# Reading the interface of a phosphoglycolate phosphatase minibinder

The target is phosphoglycolate phosphatase from Alphaproteobacteria, an enzyme that removes the phosphate from 2-phosphoglycolate. The site is a helical surface, rich in small nonpolar residues, with an acidic patch at one edge.

Target sequence: MSVLVFDLDGTLVDTIADLTATLNAVLTGAGHPAVPVETMRVAAGQGARVMLREGLALSGTRLAEEEIDPLYTAFLAHYEAHIADFSRPFPGAVAAIEALRAEGWRCAVCTNKLERLARPLLDALDLTRLFEAVVGGDTFQRAKPHAEPVLGAIARAGGAARGSVMIGDSATDINAARAAGLPVVAVDFGYTAIPVRDLGPDRIISHYDRLAEAVAAVSRGVAMGQN

Starting sequence of the 88-residue minibinder: SIIITPEHFEYALKNKNPAYFYRVARKAEDIEKFTPLVQAFAEQAYRENGQVSLSFAAHTLLYFVKEKPKNKTFKRLLKQIEEAEASR

Modelled complex:
């Protein structure tokens, strides 16, 4: 069984608006200025603590981690209550996944987002039905860029690493795929600081209409014994 | 090192600044003498019912319960705040 392993934020779902709205609710609730959504694009891919640190830093505030802890707790609670106010799948993602599933692919989510946040997000967007497995950043001992959560997602989907493909938007995803021995298809519309063309993915797509073609190209390489 | 006094906590309460309350609480020695101020803080957070204010109150009370596990007032206040968080 071959598995397509998807990152969530910046790959499958455009979550930046909800993540930034949550950040701003927390910042303003703590007496700090709100930040523009465009300032958080890179931080959003790195998680809520990074968003909090960088959001505070924009107004010259640096807090000890102990002082971040209550803000992080508030962030998670707010986000869970507002999980999909603005979030939507990226254009063409659902259709592409449905077509690849009809061809016999299984699909899994592997995200550094907490599993207890990832599942309600997928449920709210009616995406859960497309995935045999959902792995969050806390599901295994290690998170991406380690191989463990990627290989764990494949195994939970009932597949094998051979013939499986990673789809992601960042160095974290590309490095996790390499560590797992998988080819990687990168999207160029995600939340990366370094353009994906500079990160050496096996293929790059700018729209999900190209996903099936990109998956076929990297799978042909695996079948010919490439490594 | 600053010696924490009741005036530090009163300043935080007057200005509705839960982050400052939390910061001074973590620096305070002999925290049980500030119990009436901690109760006022929890009541202010409970009345406001804001995500951030409740979170700072909960973290402050968790720290105090850890430092003084036999203090029934801190445990009661923590339970009240945790219930408010859950019911939001």
């Amino acid at each position: 069984m071959s598995v397509l392993v998807f990152d969530l934020d910046g790959t499958l779902v455009d979550t930046i608006a909800d993540l930034t709205a949550t950040l701003n609710a927390v910042l303003t609730g703590a007496g700090h200025p709100a930040v523009p959504v465009e300032t958080m694009r890179v931080a959003a891919g790195q998680g809520a603590r990074v968003m909090l640190r960088e959001g505070l830093a924009l107004s010259g505030t640096r807090l000890a981690e102990e002082e971040i802890d209550p803000l992080y707790t508030a962030f998670l609670a707010h986000y869970e209550a507002h999980i999909a106010d603005f979030s939507r799948p990226f254009p063409g993602a659902v259709a592409a996944i449905e077509a690849l599933r009809a061809e016999g692919w299984r699909c899994a989510v592997c995200t550094n987002k907490l599993e207890r946040l990832a599942r309600p997000l997928l449920d709210a967007l009616d995406l859960t039905r497309l995935f045999e497995a959902v792995v969050g950043g806390d599901t295994f001992q290690r998170a991406k860029p380690h191989a463990e959560p990627v290989l764990g997602a494949i195994a939970r989907a009932g597949g094998a690493a051979r013939g499986s493909v990673m789809i992601g938007d960042s160095a974290t995803d590309i490095n996790a795929a390499r560590a797992a021995g998988l080819p990687v298809v990168a999207v160029d519309f995600g939340y990366t600081a370094i353009p994906v063309r500079d990160l050496g993915p096996d293929r790059i797509i700018s729209h999900y209409d190209r996903l099936a073609e990109a998956v076929a190209a990297v799978s042909r390489g695996v079948a010919m014994g490439q490594n | 090192s600053i010696i924490i006094t009741p005036e530090h906590f009163e300043y935080a309460l007057k200005n509705k600044n839960p982050a400052y309350f939390y910061r001074v609480a973590r620096k305070a020695e002999d925290i049980e003498k500030f119990t009436p101020l901690v109760q006022a803080f929890a009541e202010q957070a409970y009345r406001e019912n804001g995500q951030v204010s409740l979170s700072f109150a909960a973290h402050t009370l968790l720290y105090f319960v850890k430092e003084k596990p036999k203090n029934k007032t801190f445990k009661r206040l923590l339970k009240q705040i945790e219930e408010a968080e859950a019911s939001r």

Every structure and outcome here comes from computation, with no measurement behind it.

The binder's helix 2 meets the acidic patch. Y22 hydrogen-bonds to the backbone of target E66 and touches target P70, R23 forms a salt bridge with target E67, and R26 leans on target E66.

Helix 4 covers the rest. Q51 lies against target A74 and A77, and V52 against target V26, G29 and A30. S55 hydrogen-bonds to the backbone of target P70, F56 rests on target P70 and L71, and H59 meets target D69, P70 and T73.

Each round mutates the binder and compares the result with the parent sequence, the best design so far.

## The face of helix 4

Would V52W/S55H/F56Y strengthen the binder's modelled grip on the target? No, it weakens the predicted grip. All three mutations enlarge side chains that already touch the target, so crowding around target V26, A30 and P70 is a reasonable guess. The variant cannot be placed reliably, which leaves its new contacts unknown.

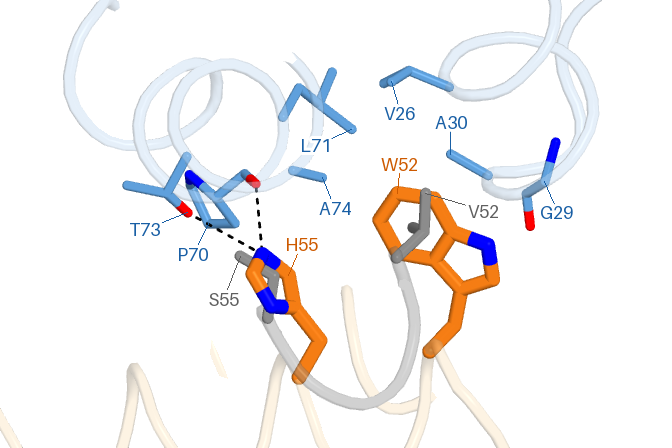
V52W and S55H are shown near target V26, A30 and P70, with old side chains in gray, new ones in orange and target residues in blue. In every panel, a dashed line is a polar contact in that particular model; the text goes by what most predictions agree on, which may be fewer bonds.

How does Q51D/A58L stack up against the parent sequence? It falls far behind in predicted binding. Aspartate puts a shorter, charged side chain where glutamine lay against target A74 and A77, while leucine replaces an alanine with no lasting target contact. No dependable bound structure emerges to show which change matters.

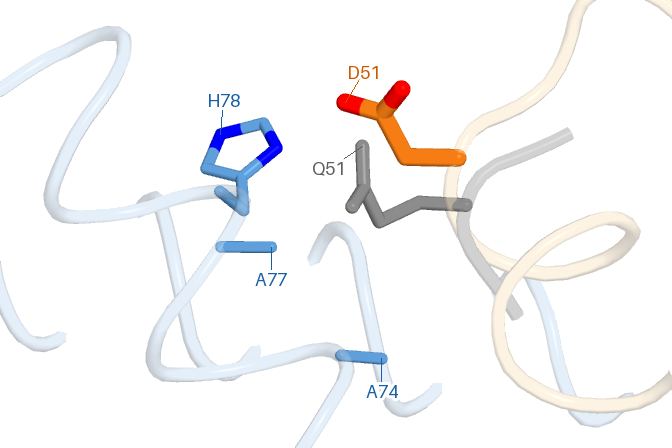
Q51D is overlaid on the parent's pose beside target A74, A77 and H78.

True or false: Y22E/R26Y/S55F would boost predicted affinity? False; computed affinity drops sharply, and the binding pose is uncertain. Adding a glutamate and removing an arginine makes helix 2 more negative beside target E66, which may cause repulsion. Phenylalanine also cannot make serine's side-chain hydrogen bond to target P70, and it needs much more room.

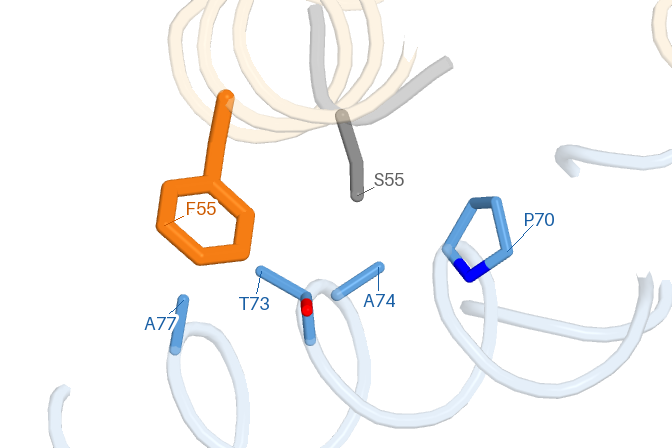
S55F is superimposed on the parent's pose near target P70, T73 and A74.

Would T35V/Q51S/S55A tighten the modelled grip? No, the predicted grip is much weaker. Binder T35 has no regular target contact, Q51S shortens the reach toward target A74 and A77, and S55A removes the hydroxyl that bonds to target P70. With no trustworthy pose, these effects cannot be separated.

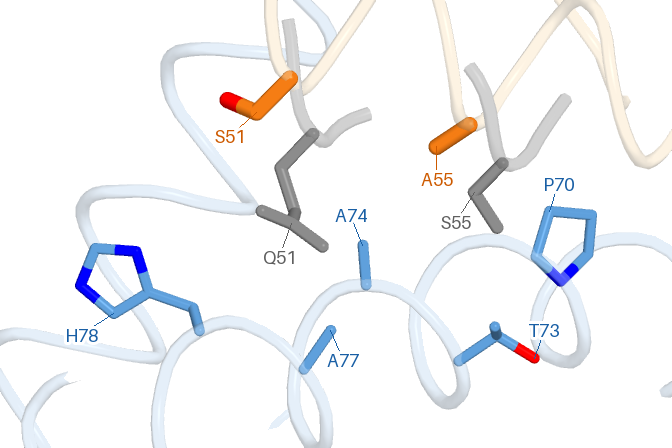
Q51S and S55A are laid onto the parent's pose by target P70, A74 and A77.

How does R23H/S55W/H59Y compare with the parent sequence? It is predicted to trail by a wide margin. Histidine, mostly neutral, is a poor substitute for the arginine paired with target E67. Tryptophan and tyrosine both add bulk at positions touching target P70 and may crowd it, although no clear bound arrangement is available to check this.

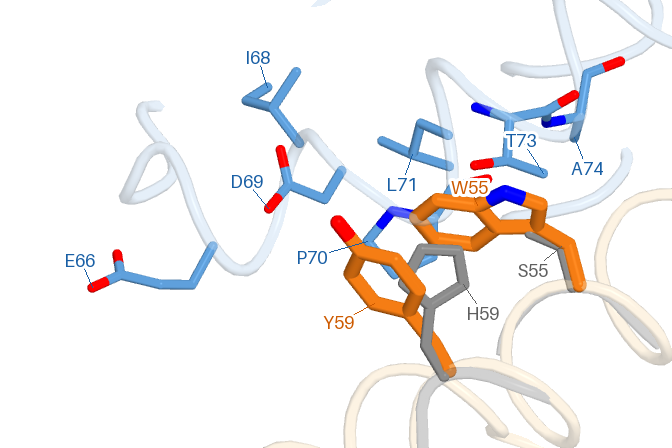
H59Y and S55W are overlaid on the parent's pose near target D69, P70 and T73.

True or false: Y22M/V52L/H59V would raise computed affinity? False; predicted affinity falls steeply, with no convincing placement on the target. Methionine lacks the tyrosine hydroxyl suited to bonding with target E66, leucine reaches farther toward target G29 and A30, and valine offers less surface to target D69, P70 and T73. Any of these could spoil the fit, and the starting design remains the parent sequence.

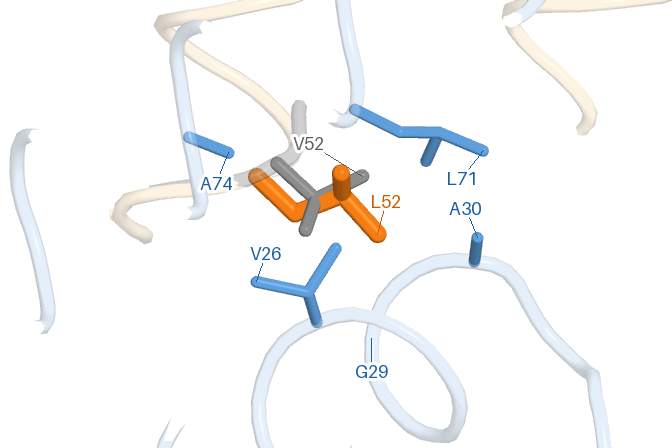
V52L is set on the parent's pose next to target V26, G29 and A30.

## Along the target helix from E66 to A81

Would Q51D/E85L strengthen the predicted grip? Yes, modelled binding strengthens, and both mutations enter the parent sequence. Binder D51 keeps the contacts with target A74 and A77 and adds packing and a hydrogen bond to target H78. On helix 5, L85 grazes target T73 and A77, where glutamate had no lasting contact. Binder S55 also shifts its hydrogen bond from the backbone of target P70 to that of A74.

Q51D fares badly alongside A58L, so its company evidently matters. Leucine at 85 may help by offering a nonpolar surface to target A77.

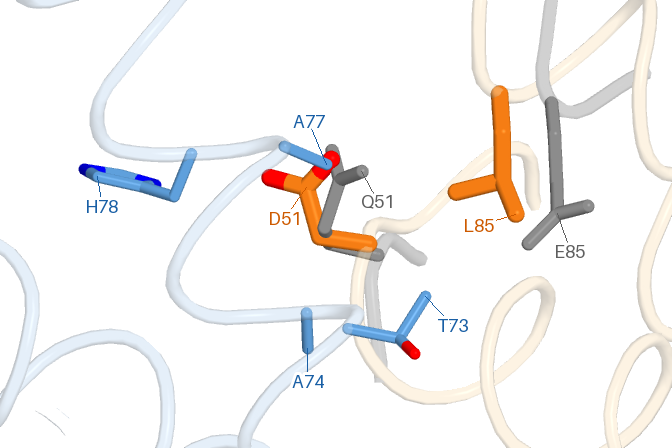
Q51D and E85L appear with target T73, A74, A77 and H78.

Where does R23L/F56H stand against the new parent sequence? Its predicted binding is far behind, and its pose is unresolved. Leucine cannot form the salt bridge to target E67, while histidine is smaller and more polar than the phenylalanine covering target P70 and L71. The variant plausibly gives up both charge pairing and nonpolar packing.

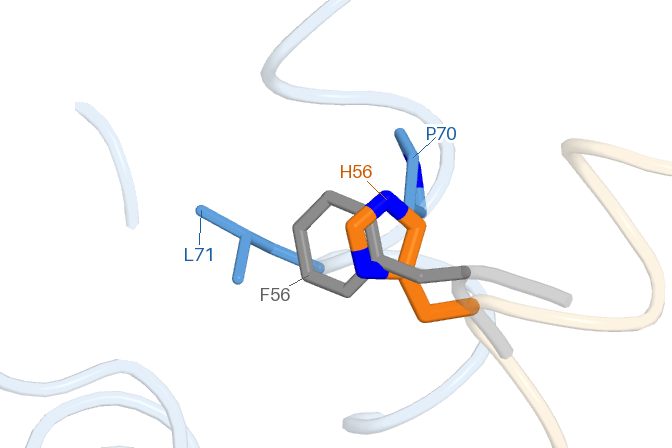
F56H is superimposed on the parent's pose beside target P70 and L71.

True or false: S53A/S55A would boost modelled affinity? True, predicted affinity goes up, and both mutations carry forward. Binder A55 loses serine's hydrogen bond to target A74 but still nestles against target P70, T73 and A74. Binder position 53 makes no consistent contact before or after.

A methyl group may suit this snug spot, and alanine generally favors helices more than serine does. Neither mutation is tested alone, however, and S55A also appears in the much poorer T35V/Q51S/S55A variant.

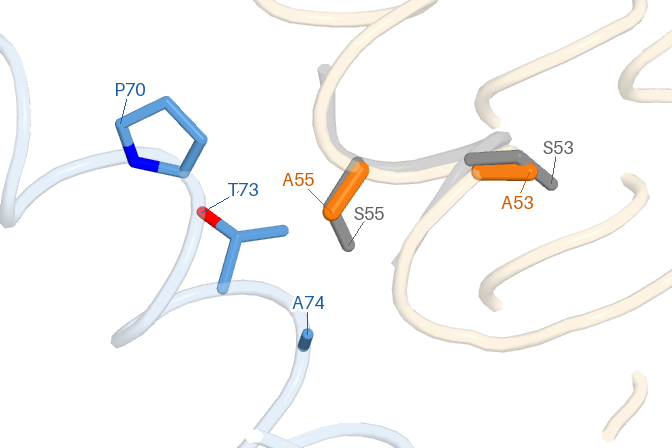
S55A and S53A are drawn with target P70, T73 and A74.

Would R26H/R88F give a firmer modelled grip? No, predicted binding weakens greatly. Binder H26 loses the contact arginine made with target E66. At the binder's tail, F88 settles against target A77, whereas R88 only brushed target A81. Binder D51 meanwhile loses its packing against target A74 and A77, suggesting that the new ring competes for an occupied surface.

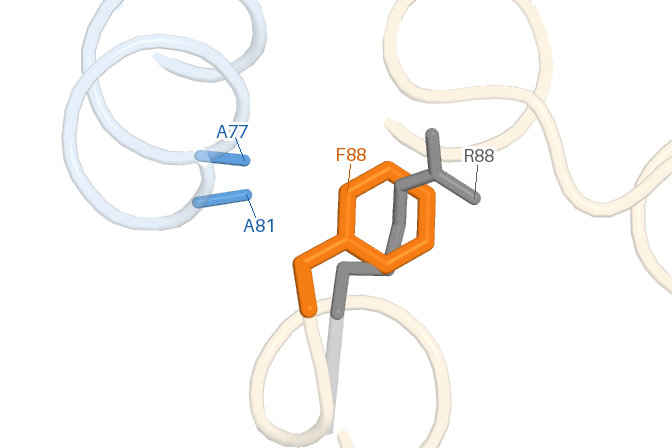
R88F is shown with target A77 and A81.

How does Y22L/D51S stack up against the parent sequence? It lands far behind on computed binding. Binder L22 loses tyrosine's hydrogen bond and packing with target E66 and only skims target P70. Binder S51 still touches target A74 and H78, but gives up the A77 contact and the hydrogen bond to H78. Both ends of the interface thus appear to loosen.

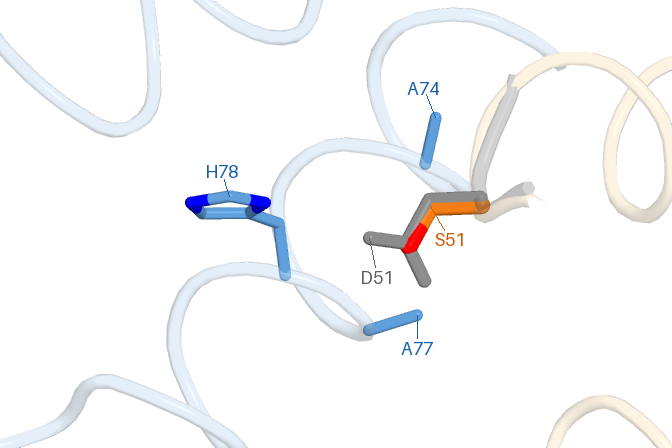
D51S appears beside target A74, A77 and H78.

## Around target P70 and T73

True or false: G50T/A53S/A58L would lift predicted affinity? True, computed affinity rises, and this variant becomes the parent sequence, with serine restored at 53. Binder positions 50 and 53 have no persistent target contact in either form. L58 lightly touches target T73, which A58 did not steadily reach, while binder H59 stops packing against that threonine.

These small shifts do not readily explain the gain. The poor showing of A58L with Q51D on the starting design suggests that its effect depends on the surrounding sequence.

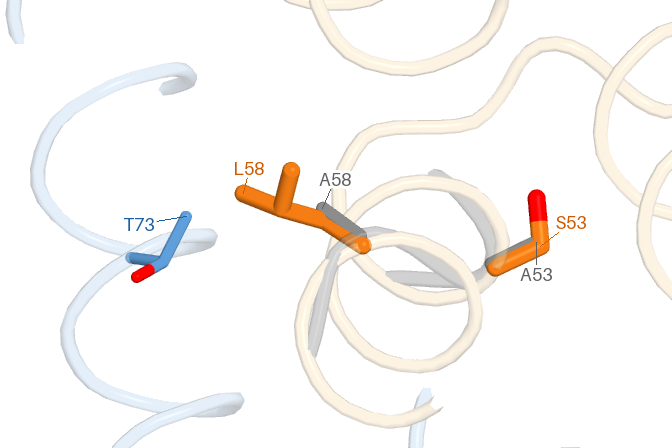
A58L and A53S are drawn with target T73.

Would Y22H/F56W strengthen the modelled hold on the target? No, the predicted hold is far weaker, and no reliable pose emerges. Histidine may be too short to reproduce tyrosine's bond to the backbone of target E66, and tryptophan may be too broad for phenylalanine's place against target P70 and L71.

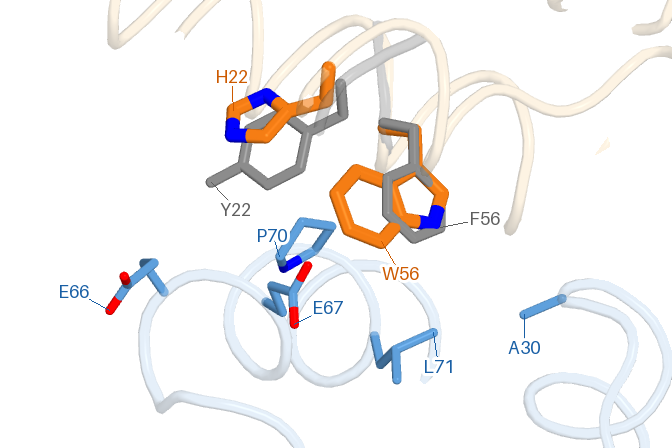
F56W and Y22H are overlaid on the parent's pose near target E66, P70 and L71.

How does F56Y/H59E/E67K compare with the parent sequence? It comes in behind on predicted binding. Y56 retains the contacts with target P70 and L71, and the binder's own position 67 stays off the interface. E59 keeps histidine's contacts, including a hydrogen bond to target T73, but brings a negative charge close to target D69.

That repulsion is a plausible cost. Binder A55 also loses touch with target P70, and a regained hydrogen bond from binder D51 to target H78 does not make up the difference.

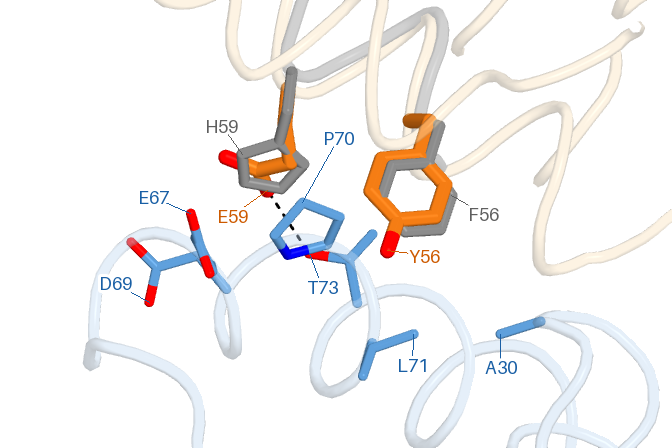
H59E and F56Y are shown with target D69, P70, L71 and T73.

True or false: F56R/L85F would boost computed affinity? False; predicted affinity goes down a long way. Binder R56 touches target P70 but loses L71, replacing a nonpolar ring with a charge. F85 contacts target T73 as well as the A77 that leucine touched, and binder V52 picks up target L71. Yet binder D51 loses contact with target H78, and A55 with target A74, hinting that helix 4 sits less well.

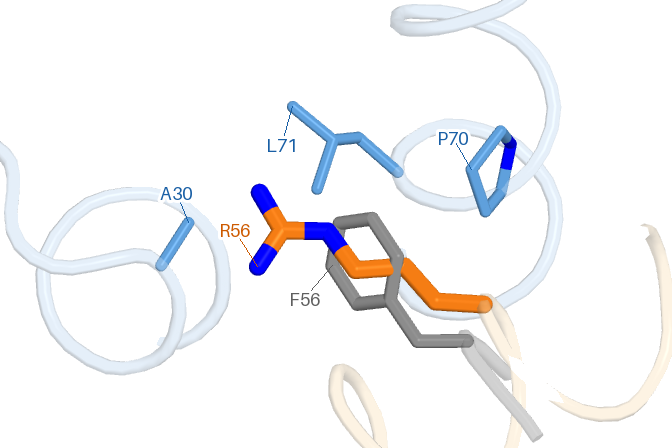
F56R appears near target A30, P70 and L71.

## The whole interface

The best design comes from the G50T/A53S/A58L round. It differs from the start by G50T/Q51D/S55A/A58L/E85L and is predicted to bind far better.

Its sequence is: SIIITPEHFEYALKNKNPAYFYRVARKAEDIEKFTPLVQAFAEQAYRENTDVSLAFALHTLLYFVKEKPKNKTFKRLLKQIEEALASR

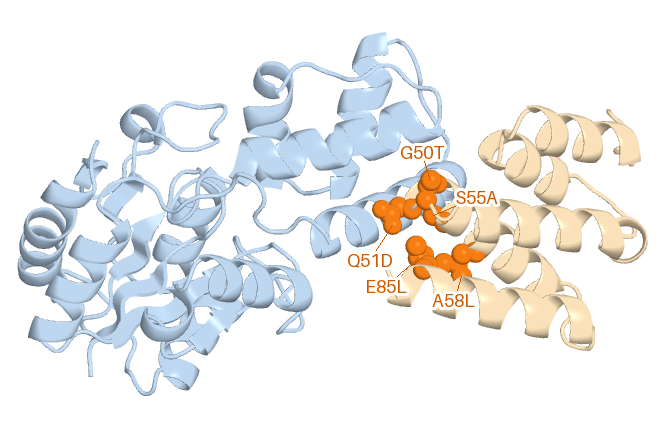
The whole complex shows the target in pale blue and the binder in pale orange, with side chains that differ from the start as orange spheres.

At the acidic patch, the predictions favor a binder with Y22 reaching the backbone of target E66, R23 pairing with target E67, and R26 lying against target E66. Across the middle, they favor closely sized nonpolar side chains: V52 against target V26, G29 and A30, a small A55 against target P70, T73 and A74, and F56 over target P70 and L71. Binder H59 sits beside target D69 and bonds to T73, while D51 by target H78 and L85 on target A77 complete the far end.

The predictions disfavor variants that add bulk at binder positions 52 or 55, replace Y22 or F56, remove the arginines at 23 or 26, bring negative charge to the acidic patch, or put aromatic rings against target A77. Because every round changes several residues, these preferences are best read as applying to combinations, with each single position's share inferred.